The target is a nuclear transport factor 2 family protein from Gammaproteobacteria, possibly just one domain of it. The site lies mostly along neighboring strands, where lysines and a few acidic residues mix with valines and tyrosines. The binder is an antibody Fv.

Target sequence: MKKTKYAALFGGLAISSLCLAGPPERHDPALRNATKETAIEFVAKYYAHMDRGMSRRHLESYWTEDKIEQLDKLTVSIAEKTGKELVHESQRLMDLEHMESRCEDIDLVKAKAYGSPSRKAKLEYVVNNHCESWRGSFSRTINLRFSSDQKHWLIDEIEDGEKQ

Starting antibody: VH: QVQLVQSGGGLVKPGGSLRLSCAASGFTSSNDDISWIRQAPGKGLEWVSDIELSDGYTEYADFVKGRLTISRDNVKNSMYLHMNSLRVEDTAVYYCARDKLGFDVWGQGTLVTVSA VL: EIVMTQSPGTLSLSPGETATLSCRASQMQERNPVAWYQQRRGQAPRLLIYGDSYRATDTPDRFRGSGSGTDFILTISRLEPEDFAVYYCQYLLSDPATFGQGTKLEIK

In silico complex, binder last:
């Protein structure tokens, strides 16, 4: 069975190269918290929340605005194709993410924080899927950007490897 | 299938300069990074530097800072290790390697000999 | 800053035997993912194991990794002639990358 569009909703979108010619770095105290360790904790918090059940509005605390916008466009497209109301399709997608999260075990394999002045992190996981519909493993890369405005990490992309 | 093919290397005098090349063929993900790792004769593995393929961000080991630099040619899908102010202790086989869940793809290695 | 220490330095065994190679991290970490590499004479290293126990592509199942705390083990069952090589461990959360000094597995 194919996975739902779970990875496509958050990580499968085509992204043009990012040119980060930002203003000169300021001494922002919040950047002390833009570390490998806080990135690991942030992703753990995200999945803990997803395991409990997350509404679409909660994604704004975890994902970059551009990715939320991309998700919303995709949700509209699916709702039009299936004839469902947008609100019901949005809830259905969050329900699918919740169910899959509960039968996926993620295991951190590698992590790094990098970049200046815009701090980034890259976390590599093995996902062990024990859902009744499918059992196996695949790699997952989670890319994060540190938000000066929210003073914590946000997910910028999730990319899944080939299923085994 | 990703392959890393190395070129360059050779004999150089102390204080000299050299450029090593690492050409990627096959598929490379924007989430990969490429490292240079060296191995002195009869010795173990030592990380030298890396470059993030997504944005060109680079890092270097303290023992090479200021003398070696890594760069990328996006058109040729190649990475370079620019080596300056070489010392006898820089004599080693230099490998480029892809870093994902560990160093899962390695170049064949290039010998650099620094000798008077 | 994390030092990876491998033991023994050299291990002499015969084909068919089981090799046990050890790697110890100098500090306890909350997550301790370790990779293992094989280097045959005259060749580049090859990834065998990552994240302590996941086999890399084309790694035979006679290679098994395990570990807890600061102690990590690579076990090679039913040694074959091509398994006699140098083995390196690496701590995957180090920055810069930190390799052990290697264990040479040689034929008795």
């Amino acid at each position: 069975m194919k996975k739902t569009k779970y990875a496509a909703l958050f990580g499968g979108l085509a992204i043009s190269s990012l040119c980060l010619a930002g203003p000169p770095e300021r001494h922002d105290p919040a950047l002390r918290n833009a570390t490998k360790e806080t990135a690991i904790e942030f992703v753990a918090k995200y999945y803990a929340h997803m395991d409990r059940g997350m509404s679409r509005r909660h994604l704004e605390s975890y994902w970059t605005e551009d990715k939320i916008e991309q998700l919303d466009k995709l949700t509209v497209s699916i709702a039009e194709k299936t004839g469902k109301e947008l609100v019901h399709e949005s809830q259905r997608l969050m329900d699918l993410e919740h169910m899959e999260s509960r039968c996926e075990d993620i295991d951190l394999v590698k992590a790094k924080a990098y970049g200046s002045p815009s701090r980034k992190a890259k976390l590599e996981y093995v996902v062990n899927n024990h859902c009744e519909s499918w059992r196996g493993s695949f790699s997952r890369t989670i890319n994060l950007r540190f938000s000066s405005d929210q003073k914590h990490w946000l997910i910028d992309e999730i990319e899944d490897g080939e299923k085994q | 299938q990703v392959q890393l093919v190395q070129s360059g290397g050779g004999l150089v005098k102390p204080g000299g300069s050299l450029r090593l090349s690492c050409a990627a063929s096959g598929f490379t993900s924007s989430n990969d990074d490429i490292s240079w790792i060296r191995q002195a004769p009869g010795k173990g593995l030592e990380w030298v530097s890396d470059i993030e393929l997504s944005d060109g961000y680079t890092e270097y080991a303290d023992f090479v800072k200021g003398r070696l630099t890594i760069s990328r040619d996006n058109v040729k899908n190649s990475m370079y290790l620019h080596m300056n102010s070489l010392r006898v202790e820089d004599t080693a086989v230099y490998y480029c390697a892809r870093d994902k869940l560990g160093f899962d793809v390695w170049g064949q290695g290039t010998l650099v000999t620094v000798s008077a | 800053e994390i030092v990876m220490t491998q033991s023994p330095g050299t291990l002499s065994l015969s084909p068919g035997e089981t090799a046990t190679l050890s790697c110890r991290a100098s500090q306890m970490q909350e997550r301790n993912p370790v990779a293992w590499y094989q280097q045959r004479r005259g060749q580049a290293p090859r990834l065998l194991i990552y994240g302590d126990s996941y086999r890399a592509t084309d790694t035979p199942d006679r290679f098994r990794g395990s570990g807890s705390g600061t102690d990590f083990i690579l076990t090679i069952s039913r040694l074959e002639p091509e398994d006699f090589a140098v083995y390196y461990c690496q701590y995957l959360l180090s920055d810069p990358a930190t390799f052990g000094q290697g264990t040479k597995l040689e034929i008795k």

All structures here are computed, as is every judgment that a mutation strengthens, weakens or preserves binding; nothing is measured. Numbering runs sequentially along each chain. Antibody residues are marked heavy or light, and all others belong to the target. Each mutant is built on the current lead and compared with it.

The first mutant changes heavy Lys100 to Phe in CDR-H3, and predicted binding is stronger. The lysine makes a salt bridge with Glu124 and a hydrogen bond to Thr141. Phenylalanine gives up both and rests against Glu124, while the backbone of heavy Leu101 gains a hydrogen bond to that residue. Better packing, with one less positive charge facing a lysine-rich site, may outweigh the lost bonds. This becomes the current lead.

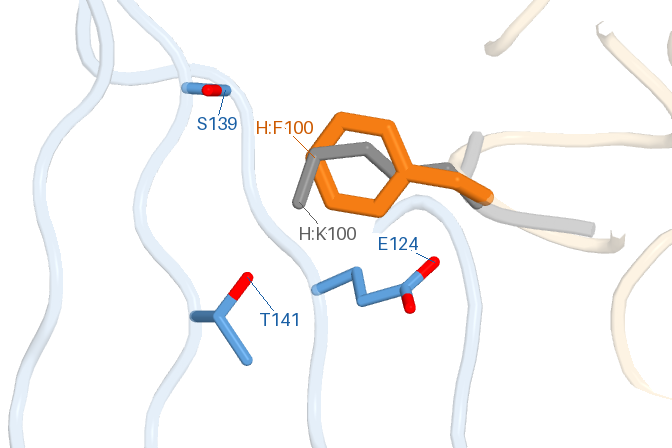
Heavy Lys100 to Phe, with the old side chain gray, the new one orange, and the target's Glu124, Ser139 and Thr141 blue. These views use one predicted model apiece and draw its polar contacts as dashes; the discussion ignores those that don't recur across predictions.

Changing heavy Glu52 to Leu in CDR-H2 is predicted to destabilize the complex. Leucine still lies against Lys112 and Tyr114 but cannot reproduce the glutamate's salt bridges to Lys112 and Lys122. Other antibody acids pair with those lysines, apparently without making up the loss. The glutamate stays.

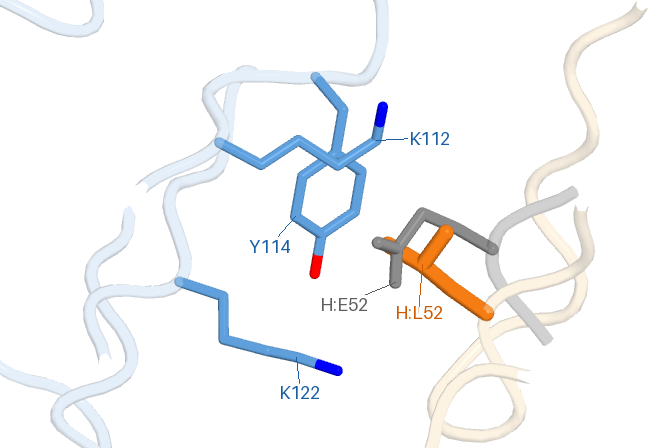
Heavy Glu52 to Leu, shown with Lys112, Tyr114 and Lys122.

With light Arg31 to Gln in CDR-L1, predicted binding is weaker. Arginine forms a salt bridge with Asp107 and a hydrogen bond to the Leu108 backbone, whereas glutamine only leans on Leu108. The shorter, neutral side chain seems poorly suited to this acidic spot, and the mutation is dropped.

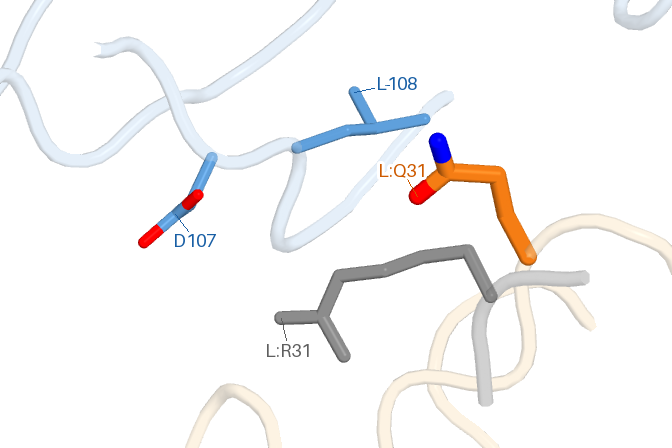
Light Arg31 to Gln beside Asp107 and Leu108.

Heavy Asp55 to Asn, in CDR-H2, gives weaker predicted binding. The aspartate touches Tyr114 and pairs with Lys120; asparagine, similar in shape but uncharged, hardly reaches that lysine. Heavy Glu52 also loses hold of Lys112. Leaving Lys120 without an acidic partner may be the cost, and the current lead is unchanged.

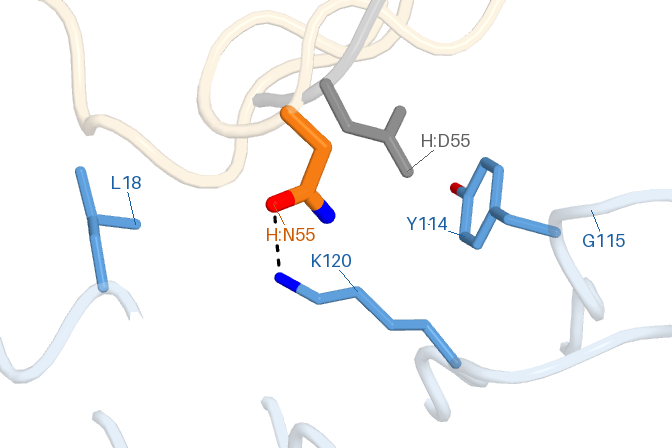
Heavy Asp55 to Asn, with Tyr114, Gly115 and Lys120 nearby.

The next mutant combines heavy Glu52 to Leu and Ser54 to Gly in CDR-H2 with light Pro33 to Val in CDR-L1 and Gly51 to Asp in CDR-L2. Predicted binding is far weaker. In the current lead, heavy Glu52 bridges two lysines, heavy Ser54 grazes Tyr114 and Lys120, and the two light residues sit by Val109. The mutant has no reliable modelled placement, so its contacts are unknown. The leucine is unfavorable alone, but the larger drop cannot be assigned to any one mutation. None is kept.

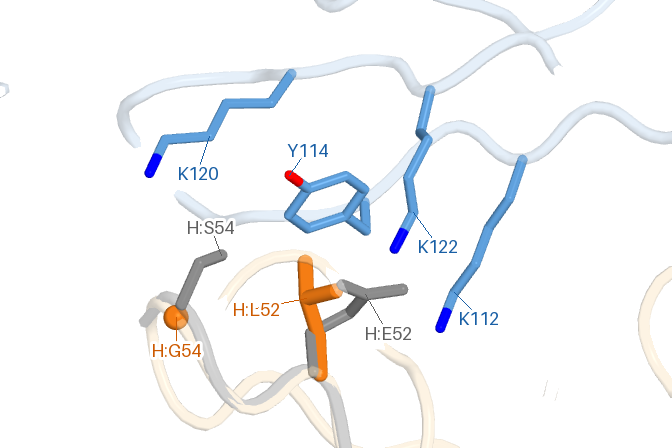
Heavy Glu52 to Leu and Ser54 to Gly, overlaid on the current lead's pose near Lys112, Tyr114, Lys120 and Lys122.

Lengthening heavy Asp33 to Glu in CDR-H1 leaves predicted binding about the same. Aspartate pairs with Lys112, while glutamate also reaches Lys110 and Lys122. Those lysines already have acidic partners in the current lead, which may be why the extra salt bridges add little. The aspartate is retained.

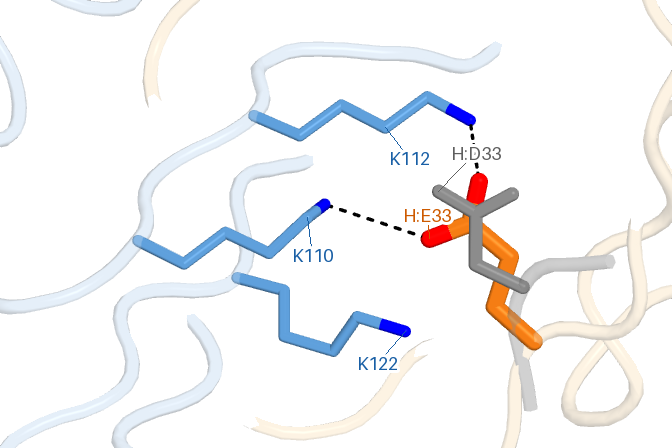
Heavy Asp33 to Glu among Lys110, Lys112 and Lys122.

Light Leu92 to Met, in CDR-L3, makes little difference to predicted binding. Leucine only brushes Val109 and Lys110 in the current lead, and the more flexible methionine settles against Val109. Either hydrophobic side chain appears acceptable, so leucine stays.

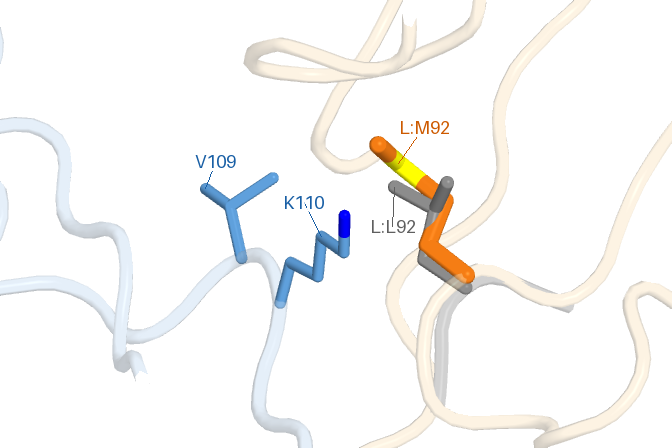
Light Leu92 to Met next to Val109 and Lys110.

Another mutant brings together heavy Glu52 to Tyr and Asp55 to Leu in CDR-H2, heavy Asp99 to Gln in CDR-H3, and light Tyr54 to Leu in CDR-L2. The set is predicted to destabilize the complex greatly, and no dependable pose emerges. It removes acids that pair with Lys110, Lys112, Lys120 and Lys122, plus a tyrosine that hydrogen bonds to Asp107 and Asn128. Losing so much polar complementarity is a plausible cause, though the individual effects cannot be separated. All are discarded.

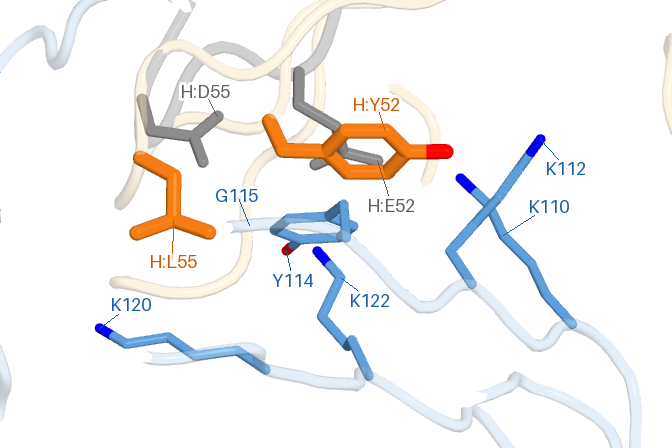
Heavy Glu52 to Tyr and Asp55 to Leu, with Lys112, Tyr114, Lys120 and Lys122.

For light Pro33 to Trp in CDR-L1, predicted binding is much weaker. Proline sits against Val109. Tryptophan extends that contact to Asp107 and Val126 and hydrogen bonds to the Leu108 backbone. However, light Arg31 loses its own bond to that backbone, light Tyr54 its bond to Asp107, and heavy Leu101 its packing against Glu124. The large ring probably crowds out its neighbors, and proline remains.

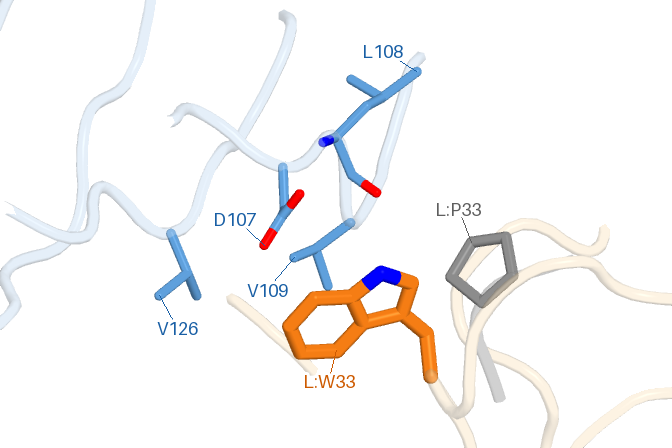
Light Pro33 to Trp, shown with Asp107, Leu108, Val109 and Val126.

Swapping heavy Asn31 to Tyr in CDR-H1 has no clear effect on predicted binding. Both residues hydrogen bond to Lys122 through the backbone, which needs no particular side chain. The ring adds contact with Asn143 to no evident benefit and is not adopted.

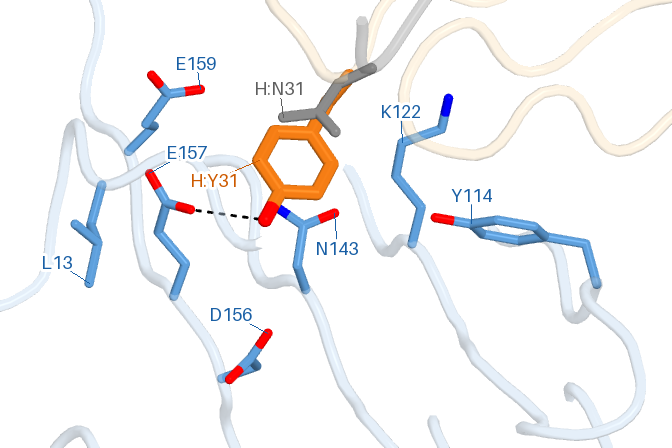
Heavy Asn31 to Tyr near Lys122, Asn143 and Glu159.

Heavy Phe100 to Pro, in CDR-H3, is predicted to destabilize the complex sharply. Proline scarcely meets Glu124, where the phenyl ring lay, and heavy Leu101 loses both its packing and its backbone hydrogen bond there. Proline's short reach and constrained backbone likely disturb this stretch of the loop. Phenylalanine is kept.

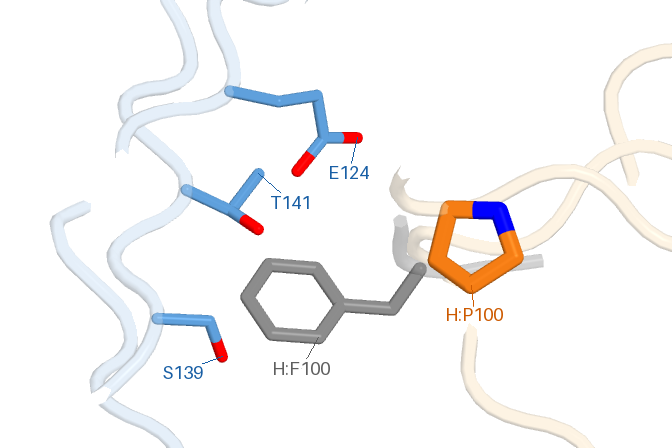
Heavy Phe100 to Pro beside Glu124, Ser139 and Thr141.

The following mutant changes heavy Ser29 to Leu in CDR-H1, Asp55 to Gly in CDR-H2, and Leu101 to Met and Asp104 to Asn in CDR-H3. Predicted binding is stronger. Heavy positions 29 and 104 make no lasting target contact before or after. Methionine preserves the leucine's contacts with Val109 and Glu124 and reaches on to Tyr125 and Ser139.

Glycine gives up the aspartate's contacts with Tyr114 and Lys120, but heavy Glu52 shifts from Lys112 to Lys120, and heavy Asp33 engages Tyr114 and Lys122. Lys120 thus keeps an acidic partner, unlike in the asparagine mutant. That handover and the wider packing could explain the gain, but no mutation is isolated. All four carry into the new current lead.

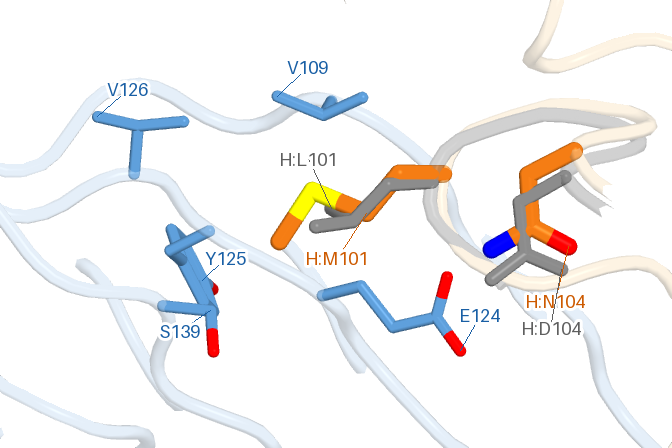
Heavy Leu101 to Met and Asp104 to Asn, with Val109, Glu124, Tyr125 and Ser139.

Trimming light Pro33 to Ala in CDR-L1 leaves predicted binding essentially level. Alanine touches Val109 as proline does, while light Arg31 moves its packing from Leu108 to Ile40. Taken with the tryptophan result, this suggests that compact size matters more than the proline ring. The current lead stands.

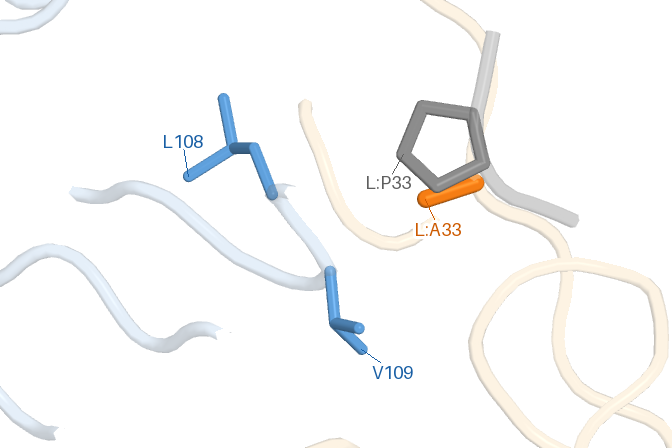
Light Pro33 to Ala beside Leu108 and Val109.

Predicted binding is weaker with heavy Tyr57 to Arg in CDR-H2. Tyrosine lies across Tyr114, Gly115 and Lys120, and arginine keeps only the first two. Lys122 also loses its bonds to heavy Asn31 and Glu52. A positive charge probably sits poorly among these lysines, so the tyrosine stays.

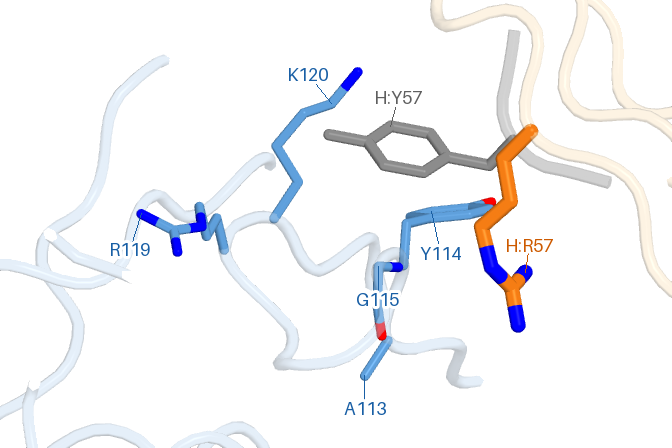
Heavy Tyr57 to Arg near Tyr114, Gly115 and Lys120.

The best design overall carries heavy Ser29 to Leu, Asp55 to Gly, Lys100 to Phe, Leu101 to Met and Asp104 to Asn, with the light chain unchanged. Its predicted binding is stronger than the starting antibody's, and its modelled interface is moderately confident.

Final antibody: VH: QVQLVQSGGGLVKPGGSLRLSCAASGFTLSNDDISWIRQAPGKGLEWVSDIELSGGYTEYADFVKGRLTISRDNVKNSMYLHMNSLRVEDTAVYYCARDFMGFNVWGQGTLVTVSA VL: EIVMTQSPGTLSLSPGETATLSCRASQMQERNPVAWYQQRRGQAPRLLIYGDSYRATDTPDRFRGSGSGTDFILTISRLEPEDFAVYYCQYLLSDPATFGQGTKLEIK

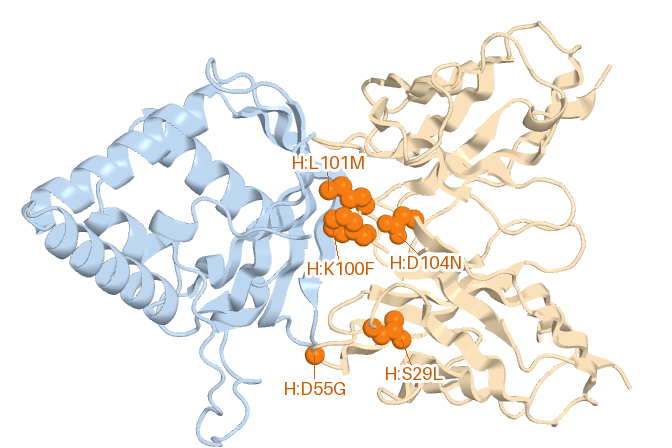
The whole final complex, with the target pale blue, the antibody pale orange and side chains that differ from the start as orange spheres.

For this target, the predictions favor an acidic partner for each of the central lysines. Heavy Asp99 meets Lys110, heavy Asp50 meets Lys112, heavy Glu52 meets Lys120 and Lys122, and heavy Asp33 shares Lys122. Pairings can shift, and extra ones bring no clear gain. Beside them, heavy Tyr57 is preferred to arginine over Tyr114 and Gly115.

Around Glu124, the predictions favor hydrophobic packing: phenylalanine at heavy 100, and methionine or leucine at heavy 101 with its backbone hydrogen bond intact. On the light chain, they favor arginine at 31 near Asp107 and Leu108, and proline or alanine at 33 against Val109. Light Tyr54 and Leu93 add hydrogen bonds and packing, though neither is tested alone, while heavy 31 and light 92 tolerate the swaps tried. The changes to avoid are stripping the lysines of their acidic partners, adding positive charge beside them, bulk at light 33 and proline at heavy 100.